A minibinder for a leafhopper poly [ADP-ribose] polymerase

The binder covers a largely helical surface of poly [ADP-ribose] polymerase from Cicadellinae, where a patch of leucine, methionine and phenylalanine is bordered by charged residues and loops. The 87-residue binder meets it mainly with its second and fourth helices and nearby loops. All structures and outcomes here come from computer prediction, and none has been measured.

Target sequence: MAELLKVLEKENRNKSEESFTKVLHMEKEYVEDLIHKTMPKLEFSCVKKVNNNFLEGMYLLTKQEYLARNGFCEEMNLLHVTSQSNVEPIVKDNLNWRKVVRQVYGPGTYFSNDARYANSLCSPLCGEKRAFLVCKVLVAVSSHFAQSNVPPSPIDTLILDSGRIVVKYADNEFLPLFVAYYDYKSQV

Starting binder: FVEELRKRNLPIPSKVREFAEKEVSESIIEEFFEGLSIKDLEIYKTRSELYILILKEFINRRPNAKKDIKLLKIILKVIEKELKKRS

The two are predicted to dock like this:
Amino acid sequence: MAELLKVLEKENRNKSEESFTKVLHMEKEYVEDLIHKTMPKLEFSCVKKVNNNFLEGMYLLTKQEYLARNGFCEEMNLLHVTSQSNVEPIVKDNLNWRKVVRQVYGPGTYFSNDARYANSLCSPLCGEKRAFLVCKVLVAVSSHFAQSNVPPSPIDTLILDSGRIVVKYADNEFLPLFVAYYDYKSQV
Amino acid sequence: FVEELRKRNLPIPSKVREFAEKEVSESIIEEFFEGLSIKDLEIYKTRSELYILILKEFINRRPNAKKDIKLLKIILKVIEKELKKRS
């Protein structure tokens, strides 16, 4: 509640239209280190911090609903790879499972704790101009068993392969925090 | 429709999006909430009230905010009617 009211107060005082705000040196290092764990030679053209009080408010509303339903929730910082042309719609309106082409584990939004793995899953339509989204993701009741469709209630998250595959099935259960832009070219 | 919507344990913002995108009638909304526990009805009630507060803050910057607030008010009336019926 207090966190949500603070976000609404911040929006009321300063209605910024900018999708990005200044990224701190420590934040940029964090993002780069997270990705470099499995892609140590990857160079970024830039790293940006997402600025969207609406999405933050929606995320916090969803977090409060998780706490009311389950008494507990966790937050994970996870990666999603997309084409650079998709970044602007996503930072404005969030990731949208209805737009996902690949649905091996059901219609949902797919994340990874492994940058190399996430990059390998980018569809052929991603091309060479790519971006990592670093997202905060809510988790309360997880399944660790592969399924071809949406898991049954009360399961909110699928976690496979020690977090290389994390699937969310509802809107606003994740919040884009940072975007790391890169050009990806086959080295072979 | 209603059985499919219940299979996904969706937070209230996602539920509003689904109702709006499928252009469901008020009777479909009533049918959905009749199948929920009192605990779930109270959770959805509180979260719908908070969602309206968020949407009001962004009403001039989000083109669907006014429409979504109207839908949320219908949802609140449906939830309150169901809770009263069970009391």

Each mutant is compared with the parent sequence, the best design up to that point.

Problem: True or false: Y51→F with E57→D, both in helix 4, weakens predicted binding.

Solution: True, and by a wide margin. Binder Y51 lies against target M58 and L61, whereas phenylalanine keeps only M58. Binder E57 reaches target L8, E11 and N12 and forms a salt bridge with K15, but aspartate holds no lasting contact. It may be too short, though the two substitutions cannot be judged separately.

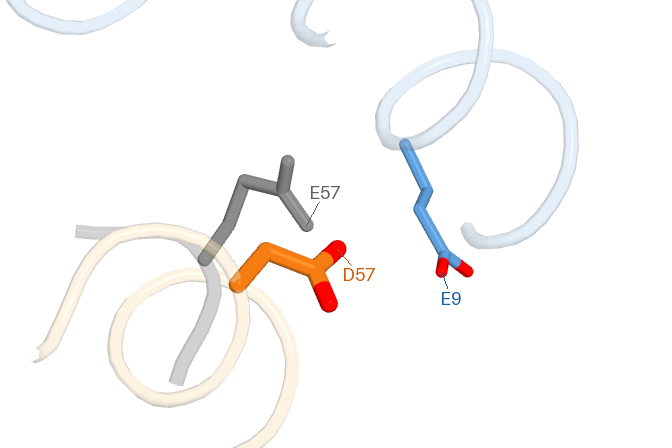
E57→D near target E9, with the old binder laid onto the new pose; close-ups show old side chains in gray, new ones in orange and target residues in blue. Each close-up shows one of several predicted models, with close polar atoms joined by dashes; the description keeps to bonds found in a majority of the models.

Problem: Assume L55→Q is introduced in helix 4. Is binding predicted to drop?

Solution: Yes, sharply. Both side chains touch target F54, but a polar amide probably suits that aromatic ring less well than leucine does. Binder E21 and D40 also lose their salt bridges to target R98 and R69.

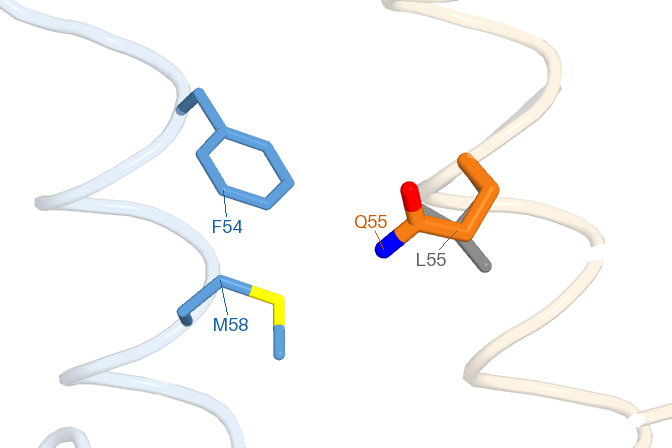
L55→Q beside target F54 and M58.

Problem: Is A20→S, in helix 2, predicted to harm or help the complex?

Solution: It helps, and this mutant becomes the parent sequence. Neither residue makes a steady contact with the target, so the effect is presumably indirect. Binder K7 and N9 gain backbone hydrogen bonds to target S153 and R69, and binder L50 reaches target L4. Other contacts disappear, so the cause is unclear.

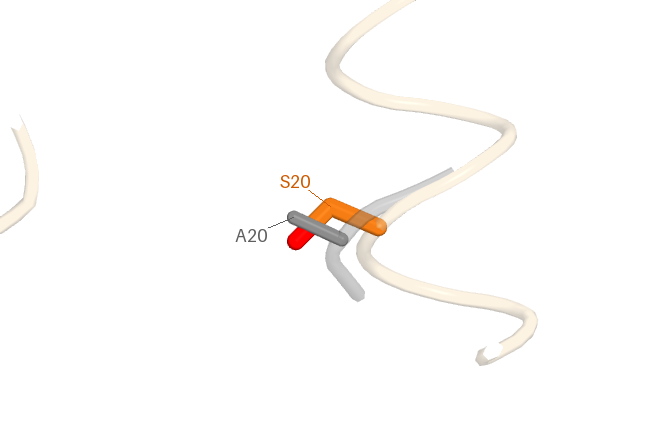
A20→S, with no target residue near enough to be drawn.

Problem: True or false: P11→Q with E18→P makes a weaker binder in the model.

Solution: True, far weaker, and the binder can no longer be placed reliably. In the parent sequence, loop residue P11 rests against target T62, A170 and E173, while binder E18 pairs with target R98. Proline removes that charge and may distort helix 2, but either substitution could be responsible.

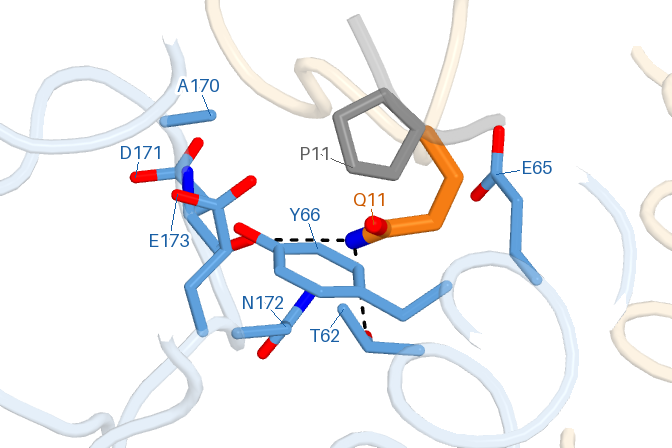
P11→Q among target T62, E65, Y66, A170 and E173.

Problem: Assume R6→S in helix 1 is combined with L50→V in helix 4. Is binding expected to fall?

Solution: Yes, a long way. Binder R6 has no stable target partner, while serine hydrogen-bonds to target R98. Binder L50 touches target M1, L4 and L61, and the smaller valine misses L4. The binder changes position and loses its K7 and N9 backbone bonds, with neither substitution singled out as the cause.

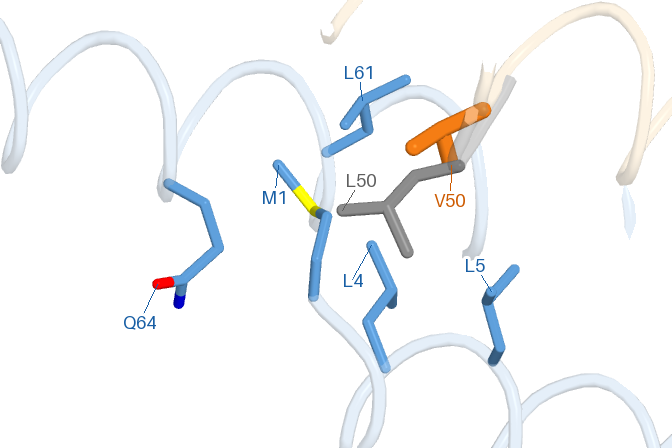
L50→V near target M1, L4 and L61.

Problem: In the prediction, is E57→V with F58→Y, in helix 4, harmful or helpful?

Solution: Very harmful. Valine at 57 keeps target L8 but cannot supply the salt bridge to K15 or the hydrogen bond to the N12 backbone. Binder F58 sits against target E11, N53 and F54; tyrosine gives up N53 and bonds to the F54 backbone, and the pose moves. Both mutants lacking E57 fare badly, which hints that its reach and charge matter, although each carries another substitution.

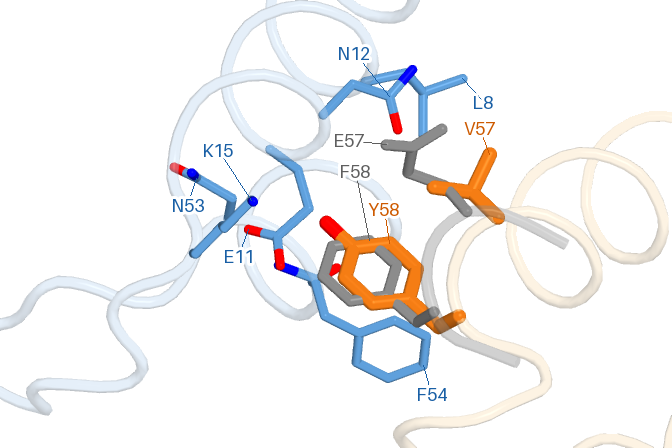
F58→Y and E57→V facing target L8, E11, N12, K15, N53 and F54.

Problem: True or false: R61→N, in the loop after helix 4, lowers computed affinity.

Solution: True, greatly, and no dependable pose remains. Binder R61 forms a salt bridge with target E11 and a hydrogen bond to the backbone of target S16. Asparagine is short and neutral, so this lone substitution suggests that the site needs a long, positive side chain.

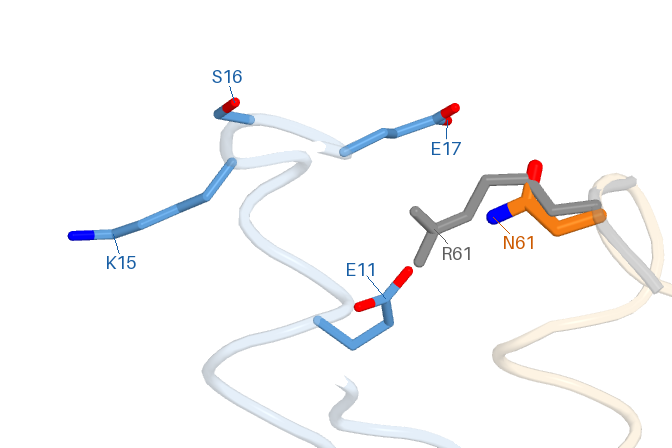
R61→N near target E11, K15, S16 and E17.

Problem: Assume R6→I is made alone. Is binding predicted to weaken?

Solution: Yes, severely. Where arginine has no steady contact, isoleucine makes a backbone hydrogen bond to target R98. As in the mutant carrying R6→S, the binder shifts and the K7 and N9 backbone bonds vanish. R6 may help set the shape of this stretch, but its own contacts do not explain the loss.

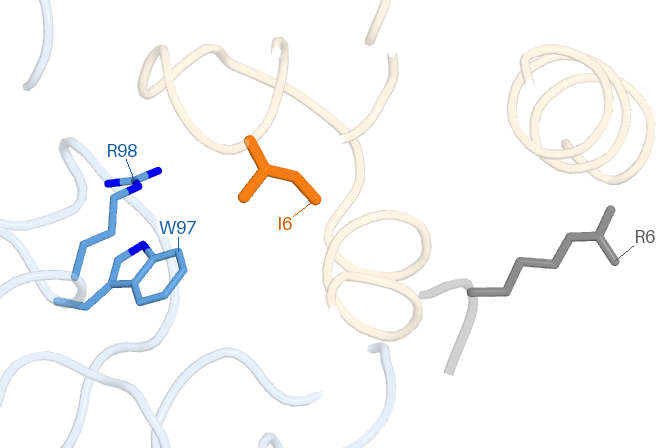
R6→I near target W97 and R98, with the old binder laid onto the new pose.

Problem: Does the model find E21→N with F58→K harmful or helpful?

Solution: Strongly harmful, leaving the binder's position uncertain. Binder E21, in helix 2, loses the charge that pairs it with target R98. Lysine at 58 puts a charge where an aromatic ring meets target F54. Either change could plausibly account for the result.

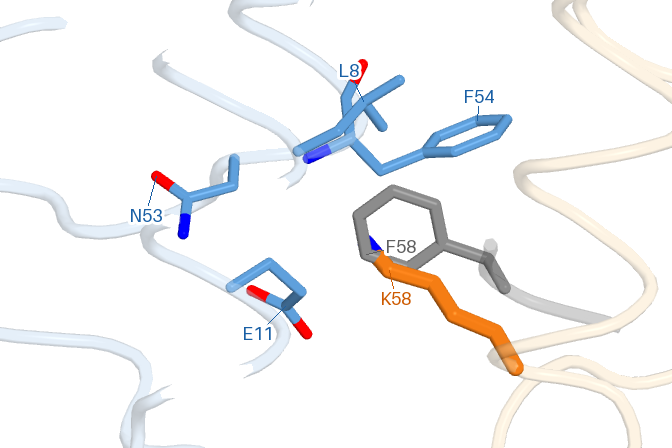
F58→K near target L8, E11, N53 and F54.

Problem: True or false: L53→F, in helix 4, reduces predicted binding.

Solution: True, drastically, and the model settles on no trustworthy arrangement. Binder L53 only grazes target L8, so lost contact explains little. The bulkier ring might crowd the interface or disturb the binder's own packing.

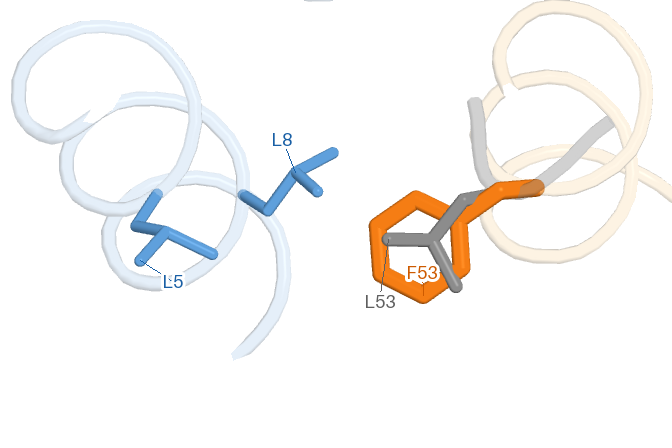
L53→F beside target L5 and L8.

Problem: Assume E21→K and F58→I are introduced together. Is binding expected to drop?

Solution: Yes, steeply, with no reliable docking. Lysine at 21 would face target R98 with a like charge in place of a salt bridge. Isoleucine at 58 stays hydrophobic but lacks the flat ring that meets target F54. All three replacements of F58 occur in poor mutants, though never alone.

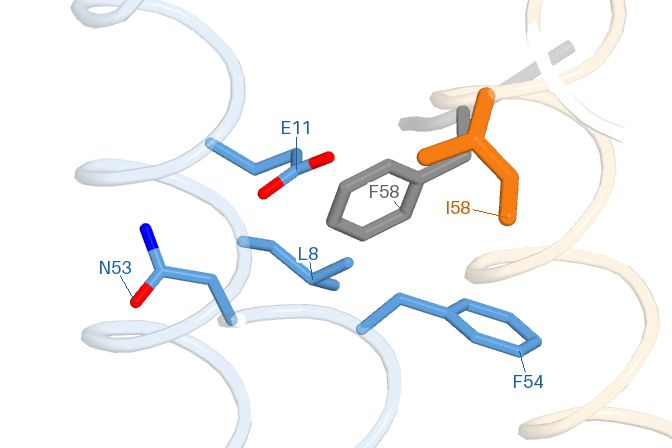
F58→I near target L8, E11, N53 and F54.

Problem: Is L10→M with L50→K computed to be harmful or helpful?

Solution: Very harmful, and the pose becomes uncertain. Loop residue L10 of the binder only brushes target E65, Y169 and A170. Binder L50 lies among the nonpolar target residues M1, L4 and L61, where a charge is probably costly. With the earlier valine mutant, this suggests that both size and nonpolar character matter at 50, but neither mutant isolates the position.

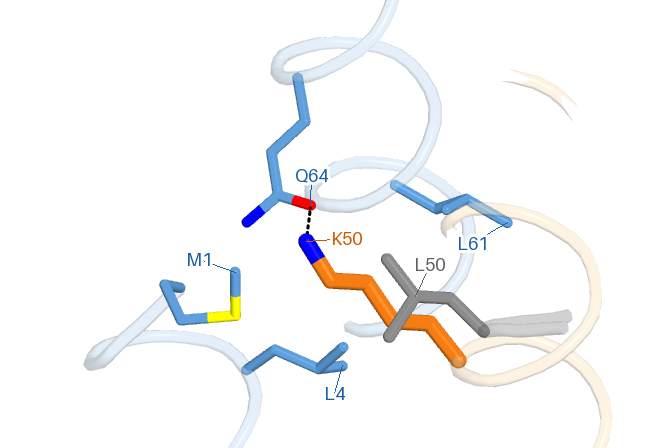
L50→K near target M1, L4, L61 and Q64.

Problem: True or false: P11→F with R47→G makes a weaker binder in the prediction.

Solution: False, it is predicted to be stronger, and it becomes the parent sequence. Phenylalanine at 11 trades proline's contacts with target T62, A170 and E173 for E65, Y66 and R69. In helix 4, binder R47 lies along target L61, Q64 and E65, while glycine hardly reaches L61 and E65. The ring may bury more surface, or removing arginine may ease the fit; the pair does not tell us which.

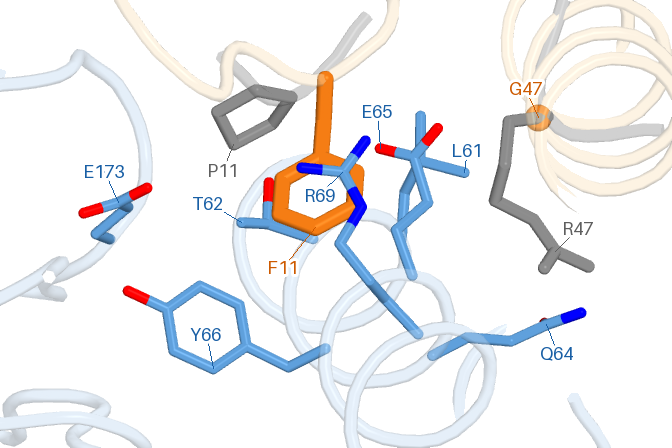
P11→F and R47→G near target L61, T62, Q64, E65, Y66 and R69.

Problem: Assume the loop substitutions N9→E and R62→K are made. Is binding predicted to fall?

Solution: Yes, by a lot. Binder N9 hydrogen-bonds to target R69, but glutamate finds no steady partner despite its complementary charge. Lysine at 62 still touches target F54, yet loses arginine's salt bridge to D93 and hydrogen bond to the K92 backbone. Binder E57 and R61 also lose bonds. Matching charges is evidently insufficient, though the blame cannot be divided.

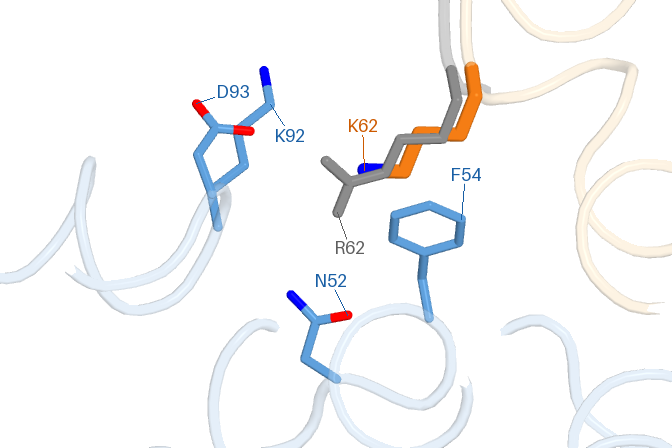
R62→K near target N52, F54, K92 and D93.

Problem: Is R8→Q with R17→M expected to harm or help the complex?

Solution: Neither; it is roughly neutral, and the parent sequence is kept. Glutamine drops the contacts of binder loop residue R8 with target V150 and Y169. In helix 2, methionine gives up the salt bridge from R17 to target D171, but also removes a positive charge beside target R98. These effects may offset each other, or the contacts may matter little.

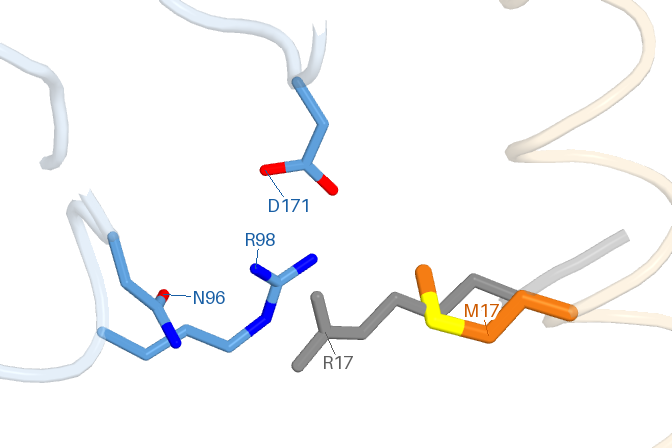
R17→M near target N96, R98 and D171.

Problem: True or false: F11→P with I12→F weakens modelled binding.

Solution: False, it strengthens it, and both substitutions are kept. The restored proline leaves target E65, Y66 and R69 and returns to T62, A170 and E173. Position 12, at the start of helix 2, bonds to target E65 through its backbone with either side chain. Binder N9 now reaches target S153 and P154, while R8 lets go of V150 and Y169. The loop may be better seated, but neither substitution can claim the gain alone.

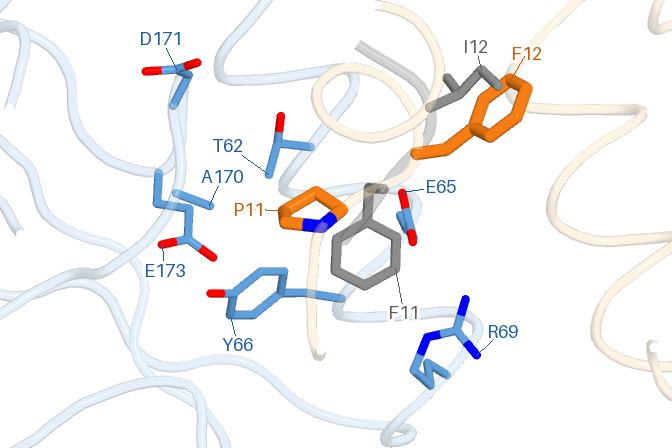
F11→P and I12→F near target T62, E65, Y66, R69, A170 and E173.

This last mutant is the best overall. It carries I12→F, A20→S and R47→G, and is predicted to bind far better than the starting design, with a confidently modelled interface.

Final binder: FVEELRKRNLPFPSKVREFSEKEVSESIIEEFFEGLSIKDLEIYKTGSELYILILKEFINRRPNAKKDIKLLKIILKVIEKELKKRS

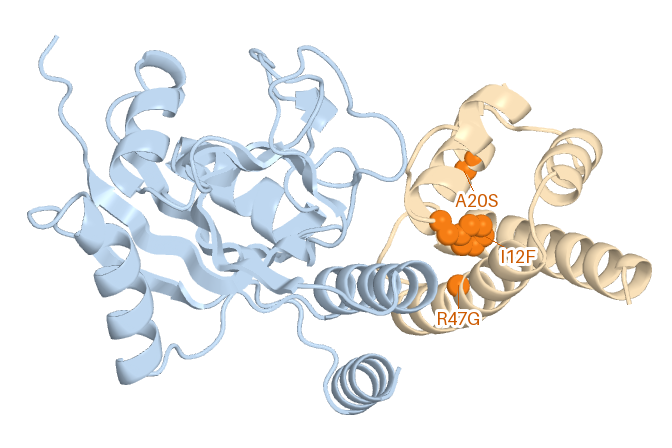
The final complex, with the target pale blue, the binder pale orange and the side chains that differ from the start as orange spheres.

The predictions favor a nonpolar face on helix 4, with binder L50, Y51, I54 and F58 covering target M1, L4, L8, F54, M58 and L61. Leucine is preferred over glutamine at 55 and over phenylalanine at 53. At the rim, they favor long charged side chains: binder E57 for target K15, R61 for E11, and R62 for D93. Of these three, only R61 is tested alone.

At the other end of the interface, the best model places binder N9 against the target's S153 loop, P11 against T62 and A170, and the backbone of F12 against E65, supported by serine at 20 and glycine at 47. Binder R8 and R17 appear replaceable as a pair. The predictions argue against replacing R6, putting charge into the nonpolar patch or shortening the charged rim residues, and they caution against judging a position by its direct contacts alone.